# Changing a nanobody against flavodoxin, one residue at a time

The target, flavodoxin from the PVC group: MEKVHVVYGSTTGTTETIALRLANDFGTRAINIAGADVSAFDAEVLLLGSSTWGCGDLQDDWYGGLDLLGNLDLSGKKVAVFGCGDSVGFPDTFCDALAILADKAVERGAELIGRLPASAFPGVSSRCLQDGRLIGLALDELNEPGETDGRIATFEESVRKDAAL

The starting nanobody, numbered sequentially rather than by an antibody scheme: QVQLVESGGGLVQAGGSLRLSCGASGTTLPIYGAGWYRQASGKQRELVASIASYGYTKYADSVKGRFTISRDNAKNTVYLQMNSLKPEDTAVYYCKAFFREGDVQFPYWGQGTQVTVSS

Structure prediction before any mutation:
Amino acid sequence: MEKVHVVYGSTTGTTETIALRLANDFGTRAINIAGADVSAFDAEVLLLGSSTWGCGDLQDDWYGGLDLLGNLDLSGKKVAVFGCGDSVGFPDTFCDALAILADKAVERGAELIGRLPASAFPGVSSRCLQDGRLIGLALDELNEPGETDGRIATFEESVRKDAAL
Amino acid sequence: QVQLVESGGGLVQAGGSLRLSCGASGTTLPIYGAGWYRQASGKQRELVASIASYGYTKYADSVKGRFTISRDNAKNTVYLQMNSLKPEDTAVYYCKAFFREGDVQFPYWGQGTQVTVSS
């Protein structure tokens, strides 16, 4: 069983770019959920990434991935979530996909890790904010691309600490 | 000039049912994703139900088991079936739909349709 897997769904390539960077930084590979099977989730630490579309919906390929997760027992695994959204245009659903992935993983027994302070997005009222904190790495490449490097660094530090990496 | 046309609202007694429809006009593009929102007098607009491009649905806790969102791709129309209606469901209901062109999505709102549930 590998230590870390990065599993992503991407339509425009933005989330893919982030997934590849995370995979490189953790010394692993990025796995596209499109066409994946349950082996994509065969790691101790899972970084799950999706862009947010529509009314707070997962990237399209992740609906098959959600079915795969629904058949797994994730007890003993640690899960962190990441993804891109538009915090200015869609503040009420910004990065809701992260919450969908996190909720499913926790339902299946995983421990949610990699949470971040909420102050990064003060105008956002979406599901990516819970108990005064971000549930994972929420990125806005459209409106705040200059913040991405710092946000990734903080997320990786949080994940390494929470997963003892 | 894309317009969303809502229909099916009205006055209904508690325990009754209504079916809201939301059709797109002024475009040949298919609805990519859609949701129904409602706003009661003096309250914030809230998401009631949404449906993704591949049919995945989500519901507010207050309507789970009573409301069903669905779509008819051939008619480019989204529906909200509302059963077991309660006075608390009284609100203006709005359709929000997304259209996609390549890598860009654009949202549109309907004008709203009143639903009034009498006790």
């Amino acid at each position: 069983m590998e230590k870390v897997h990065v599993v992503y769904g991407s339509t425009t390539g933005t989330t893919e770019t982030i997934a590849l960077r995370l995979a490189n930084d953790f010394g692993t590979r990025a796995i596209n959920i499109a066409g994946a099977d349950v082996s994509a989730f065969d790691a101790e630490v899972l970084l799950l990434g999706s862009s947010t579309w529509g009314c707070g919906d997962l990237q399209d390929d992740w609906y098959g991935g959600l079915d795969l997760l629904g058949n797994l027992d994730l007890s003993g695994k640690k899960v962190a979530v990441f993804g891109c959204g538009d915090s200015v245009g869609f503040p009420d659903t910004f990065c809701d996909a992260l919450a969908i992935l996190a909720d499913k993983a926790v339902e299946r027994g995983a421990e949610l890790i990699g949470r971040l302070p909420a102050s990064a997005f003060p105008g956002v009222s979406s599901r990516c904010l819970q108990d005064g904190r971000l549930i994972g790495l929420a990125l806005d490449e459209l409106n705040e691309p200059g913040e991405t490097d710092g946000r990734i660094a903080t997320f990786e530090e949080s994940v390494r600490k929470d997963a003892a990496l | 000039q894309v317009q969303l046309v809502e229909s099916g609202g009205g006055l209904v007694q508690a325990g009754g049912s209504l079916r809201l429809s939301c059709g797109a006009s002024g475009t040949t593009l298919p609805i990519y994703g859609a949701g129904w929102y409602r706003q009661a007098s003096g309250k914030q607009r809230e998401l009631v139900a949404s449906i993704a491009s591949y049919g995945y649905t989500k519901y507010a806790d207050s309507v789970k088991g009573r409301f069903t969102i669905s779509r008819d791709n051939a008619k480019n129309t989204v529906y909200l079936q509302m059963n077991s209606l309660k006075p608390e469901d009284t609100a203006v209901y709005y359709c929000k739909a997304f259209f996609r062109e390549g890598d860009v999505q654009f949202p549109y709102w309907g004008q709203g349709t009143q639903v009034t549930v009498s006790s």

All structures and binding outcomes here are computed predictions, not measurements.

## Step 1: Y to A at position 56

The binder's Y56, in CDR2, rests against the target's Y63. The predicted outcome of changing it to A is no real change in binding.

A56 still touches Y63, and elsewhere the binder's D103 picks up a hydrogen bond to the target's T12. The large ring seems dispensable here, but with nothing gained, the starting sequence remains the best design so far.

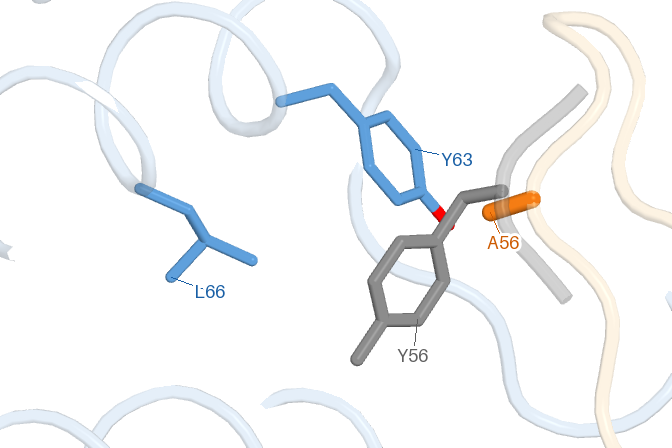
Y to A at binder position 56 beside the target's Y63 and L66, with the old side chain gray, the new one orange and target residues blue. Here and below, any dashes link polar atoms that lie close in one sampled model; the description keeps to bonds found in a majority of the models.

## Step 2: D to Y at position 103

In CDR3, the binder's D103 lies against T12 in a target loop. Relative to the best design so far, Y at this position weakens the predicted association.

The variant cannot be placed on the target with confidence, so there are no reliable new contacts to read. A rigid aromatic ring may be too bulky for this spot. D103 stays.

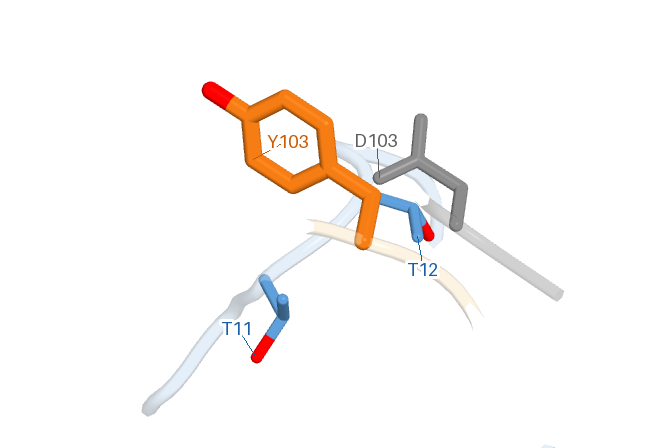
D to Y at binder position 103, with the target's T11 and T12.

## Step 3: F to Y at position 98

The binder's F98, also in CDR3, contacts the target's G54, C55 and F90. The Y variant is predicted to leave the binder less able to bind.

Again the modelled complex is uncertain. Tyrosine only adds a hydroxyl to the ring, so perhaps space is already tight, or the polar group finds no partner. The change is dropped.

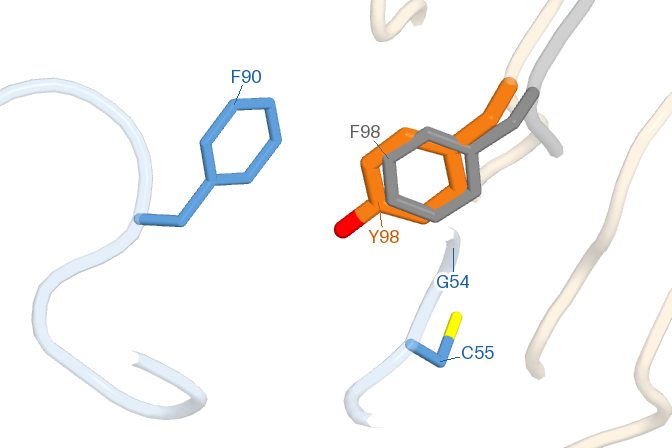
F to Y at binder position 98, with the target's G54, C55 and F90.

## Step 4: Y to T at position 54

The binder's Y54, in CDR2, leans on D60 in a helical part of the target. With T in its place, binding is expected to increase.

T54 keeps the contact with D60 and also meets the target's Y63. A short, branched side chain probably lets the loop settle against this surface more easily than a long aromatic one. T54 is carried forward.

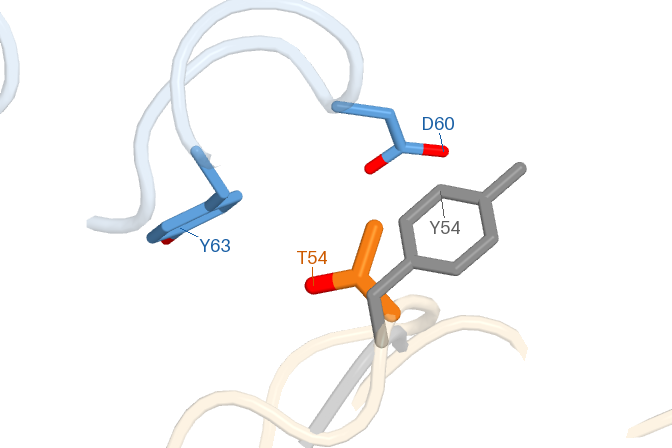
Y to T at binder position 54, with the target's D60 and Y63.

## Step 5: S to N at position 53

Next door in CDR2, the binder's S53 hydrogen-bonds to the target's D60. When it becomes N, predicted binding improves.

N53 bonds to the same partner, so the contacts alone don't explain the gain. Asparagine reaches farther than serine, and its amide may meet the carboxylate at a better distance or angle. The best design so far now has N53 and T54.

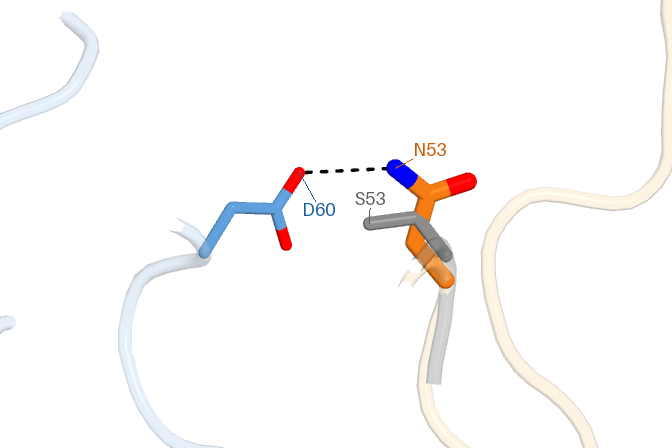
S to N at binder position 53, with the target's D60.

## Step 6: N to D at position 53

This change replaces the binder's new N53, the hydrogen-bond partner of the target's D60, with D. The predicted outcome is a large loss of binding.

Aspartate has nearly the same shape, but it cannot ordinarily donate a hydrogen bond, and it puts a negative charge beside D60. Repulsion is the likely problem. The binder's T54 also loses the target's Y63. New contacts elsewhere, from binder Y37, D103 and Q105 to target C55, T12 and F90 respectively, evidently don't compensate. N53 stays.

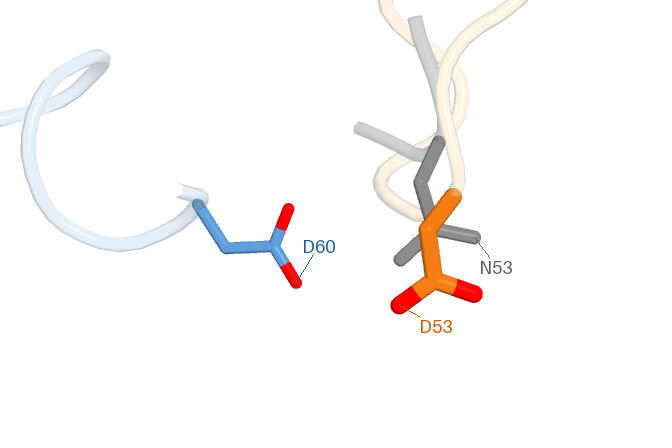
N to D at binder position 53, with the target's D60.

## Step 7: Y to F at position 56

In the best design so far, the binder's Y56 touches both Y63 and L66 on the target. Changing it to F does not appreciably alter the predicted association.

F56 keeps Y63 but no longer reaches L66. Neither that contact nor the hydroxyl seems to matter much, which agrees with the alanine result in step 1. Y56 is retained.

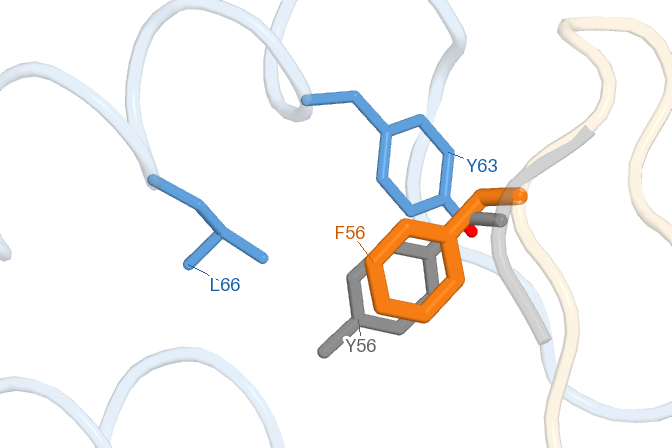
Y to F at binder position 56, with the target's Y63 and L66.

## Step 8: F to A at position 98

The binder's F98 still sits against the target's G54, C55 and F90. The A variant is predicted to leave the binder far better able to bind.

A98 keeps G54 and F90 and gives up C55. The binder's K96 now lies against C55 and F90, and its framework residue Y37 hydrogen-bonds to the target's D92. The one other loss is a hydrogen bond from binder K58 to the backbone of target C55.

The ring was probably an obstacle that kept its neighbors from closing in, which would also fit the result with tyrosine. A side chain can touch plenty of the target and still be in the way. A98 joins N53 and T54.

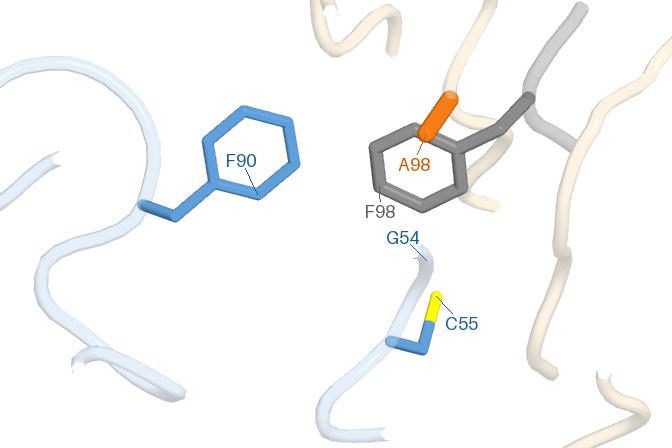
F to A at binder position 98, with the target's G54, C55 and F90.

## Step 9: P to Y at position 107

The binder's P107, late in CDR3, rests on the target's F90. With Y here, binding is expected to decrease sharply.

Y107 touches F90 and adds a hydrogen bond to the backbone of target G89. However, the binder's K96 and A98 both lose F90, and its Q105 loses a hydrogen bond to the backbone of target T52. Binder K58 also ends up near target R127, positive against positive. The larger residue seems to win its own contacts at its neighbors' expense. P107 stays.

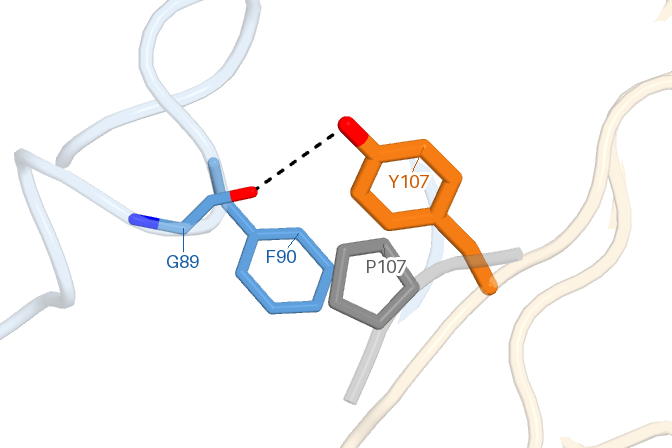
P to Y at binder position 107, with the target's G89 and F90.

## Step 10: N to S at position 53

The binder's N53, bonded to the target's D60, goes back to the original S, this time with A98 present. Predicted binding worsens.

S53 still makes the hydrogen bond, so again the contacts don't separate the two. The preference from step 5 survives the change in CDR3, which supports the idea that the amide suits D60 better. N53 is kept.

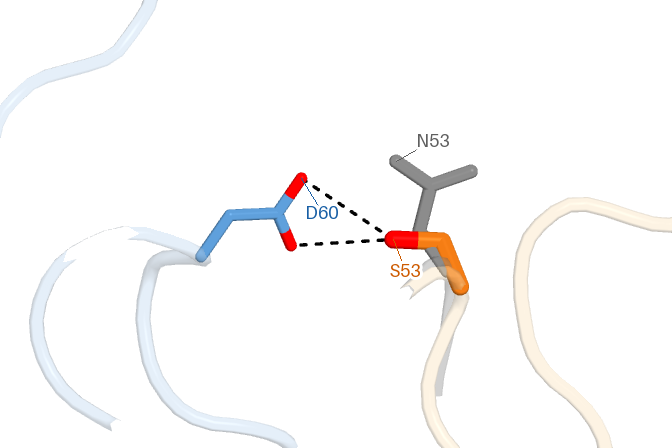
N to S at binder position 53, with the target's D60.

## Step 11: D to L at position 103

Here the binder's D103, lying against the target's T12, becomes L. The predicted outcome is essentially unchanged binding.

L103 makes the same contact, so the negative charge appears unnecessary. Taken with step 2, this suggests that a medium-sized side chain fits whether polar or greasy, while tyrosine may be too large. D103 remains.

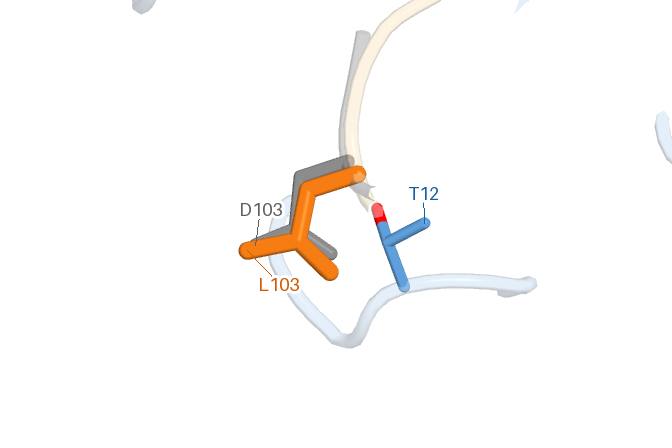
D to L at binder position 103, with the target's T12.

## Step 12: G to D at position 102

The binder's G102, in CDR3, only grazes the target's T12. Relative to the best design so far, D leaves the predicted association about where it was.

D102 is just as marginal a contact. It probably faces mostly solvent, where an added charge has little to gain or lose. The change is not carried forward.

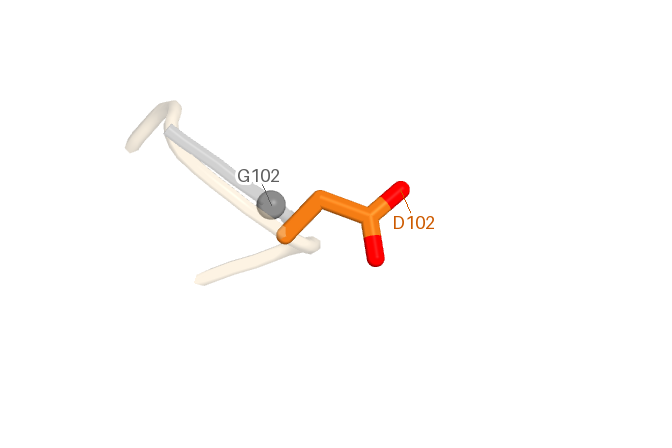
G to D at binder position 102, with no target residue close enough to be drawn.

## Step 13: A to V at position 98

The binder's A98 touches the target's G54 and F90. The V variant is predicted to leave the binder just as able to bind.

V98 holds both contacts, although binder Y37 loses its hydrogen bond to target D92 and binder K96 loses target F90. Neither seems essential, so the gain in step 8 may owe more to relieved crowding than to those particular contacts. There appears to be room for a small aliphatic group. A98 stays.

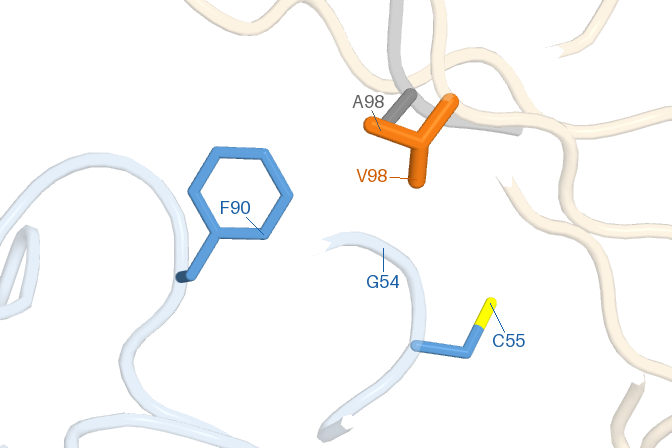
A to V at binder position 98, with the target's G54, C55 and F90.

## Step 14: N to V at position 53

The binder's N53, which hydrogen-bonds to the target's D60, now becomes V. Binding is expected to decrease.

Valine has no side-chain donor and hardly reaches D60. Binder T54 loses target Y63 as well, while binder Y37 gains a packing contact with target D92. Across the variants at position 53, the likely rule is that D60 prefers a well-placed donor and tolerates another acid least. N53 is retained.

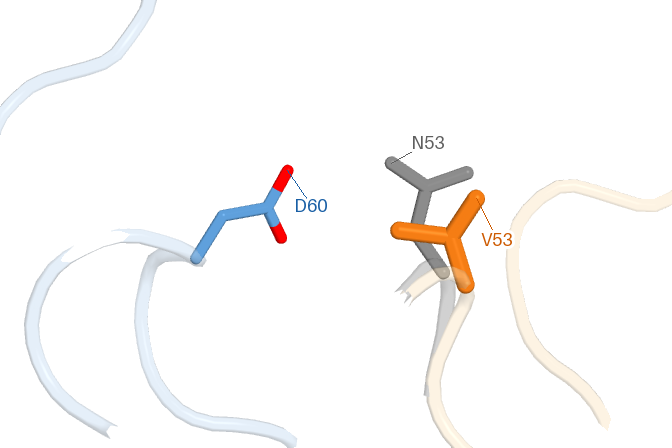
N to V at binder position 53, with the target's D60.

## Step 15: Y to L at position 56

The binder's Y56 at this point contacts the target's Y63. When it becomes L, predicted binding worsens greatly.

L56 still touches Y63, but the binder's A52 no longer does. Losing the ring is an unlikely explanation, since alanine was tolerated, albeit in the starting design. Leucine's branched shape may wedge in where a flat ring or a methyl group fits, though the contacts don't fully explain so large a drop. Y56 stays.

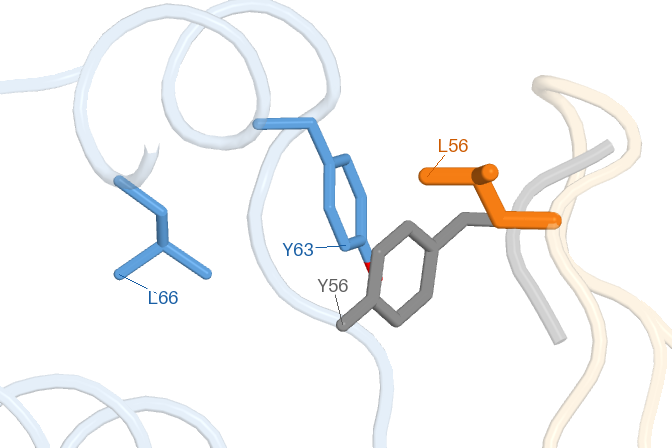
Y to L at binder position 56, with the target's Y63 and L66.

## Step 16: G to L at position 33

The binder's G33, in CDR1, lightly brushes the target's G54 and D57. The predicted outcome of putting L there is a large loss of binding.

No dependable bound arrangement emerges, so any reason is tentative. Glycine may be what allows this stretch of the target to come close, with no room left for a side chain as big as leucine's. G33 is kept.

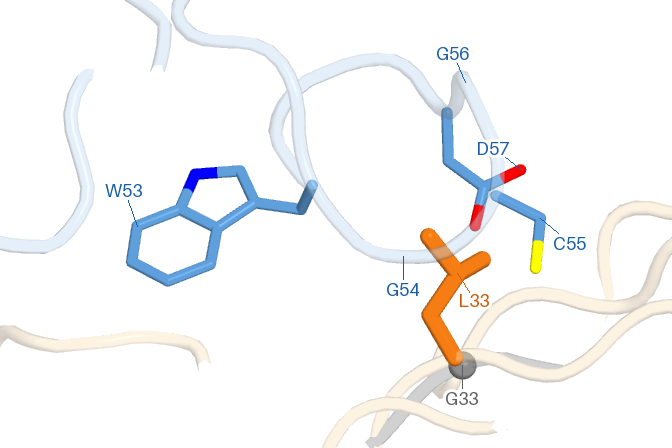
G to L at binder position 33, with the variant laid onto the earlier design's pose beside the target's W53, G54, C55, G56 and D57.

## Step 17: P to L at position 107

The binder's P107, resting on the target's F90, becomes L. Relative to the best design so far, this greatly weakens the predicted association.

L107 touches F90, but as with tyrosine, the binder's K96 and A98 lose it, and binder K58 approaches target R127. Binder Y37 also loses its hydrogen bond to target D92. Such similar disruption from different side chains suggests that proline's compactness, or its constraint on the backbone, is what matters. P107 stays.

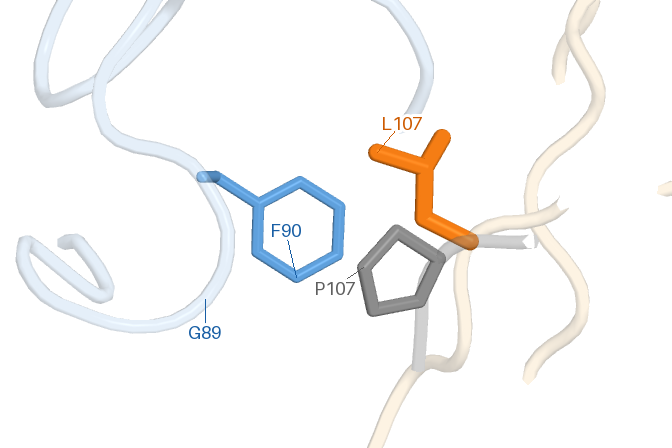
P to L at binder position 107, with the target's G89 and F90.

## What the predictions favor against this target

The best design overall comes from step 8 and carries S to N at position 53, Y to T at position 54 and F to A at position 98. It is predicted to bind far better than the start, with a confidently modelled interface.

Its sequence: QVQLVESGGGLVQAGGSLRLSCGASGTTLPIYGAGWYRQASGKQRELVASIANTGYTKYADSVKGRFTISRDNAKNTVYLQMNSLKPEDTAVYYCKAAFREGDVQFPYWGQGTQVTVSS

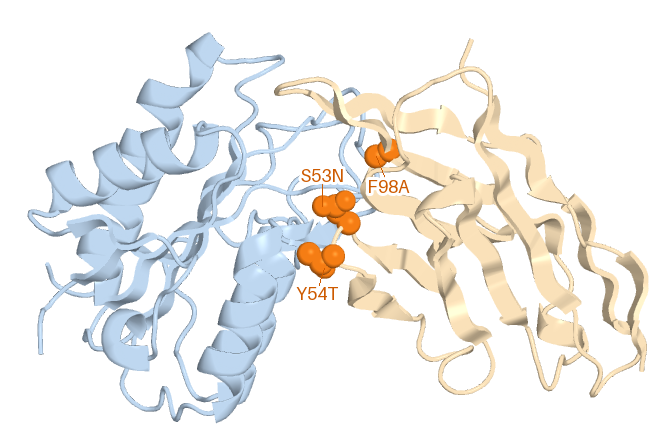
The whole final complex, with the target pale blue, the binder pale orange and the side chains that differ from the start as orange spheres.

Around the target's D60 and Y63, the predictions favor a neutral hydrogen-bond donor at binder position 53, with N the best tried, and compact T over Y at position 54. Binder position 56 accepts Y, F or A.

Around the target's G54 and F90, they favor small residues on the binder: A or V at position 98, P at 107 and G at 33. The binder's 102 and 103 look more forgiving, with no gain from the changes tried.

Other contacts complete the modelled interface but were never changed directly. The binder's K58 and K96 form salt bridges with the target's D57 and D92 respectively, and binder Y37 hydrogen-bonds to D92. Binder Y32, R100 and Q105 gather around target W53, and Q105 also bonds to the backbone of target T52 and G54.

On the binder, the predictions argue against an acid at position 53, leucine at 56, tyrosine at 103 and added bulk at 33 or 107. Above all, they favor keeping position 98 free of an aromatic ring, which seems to let the surrounding residues reach the target.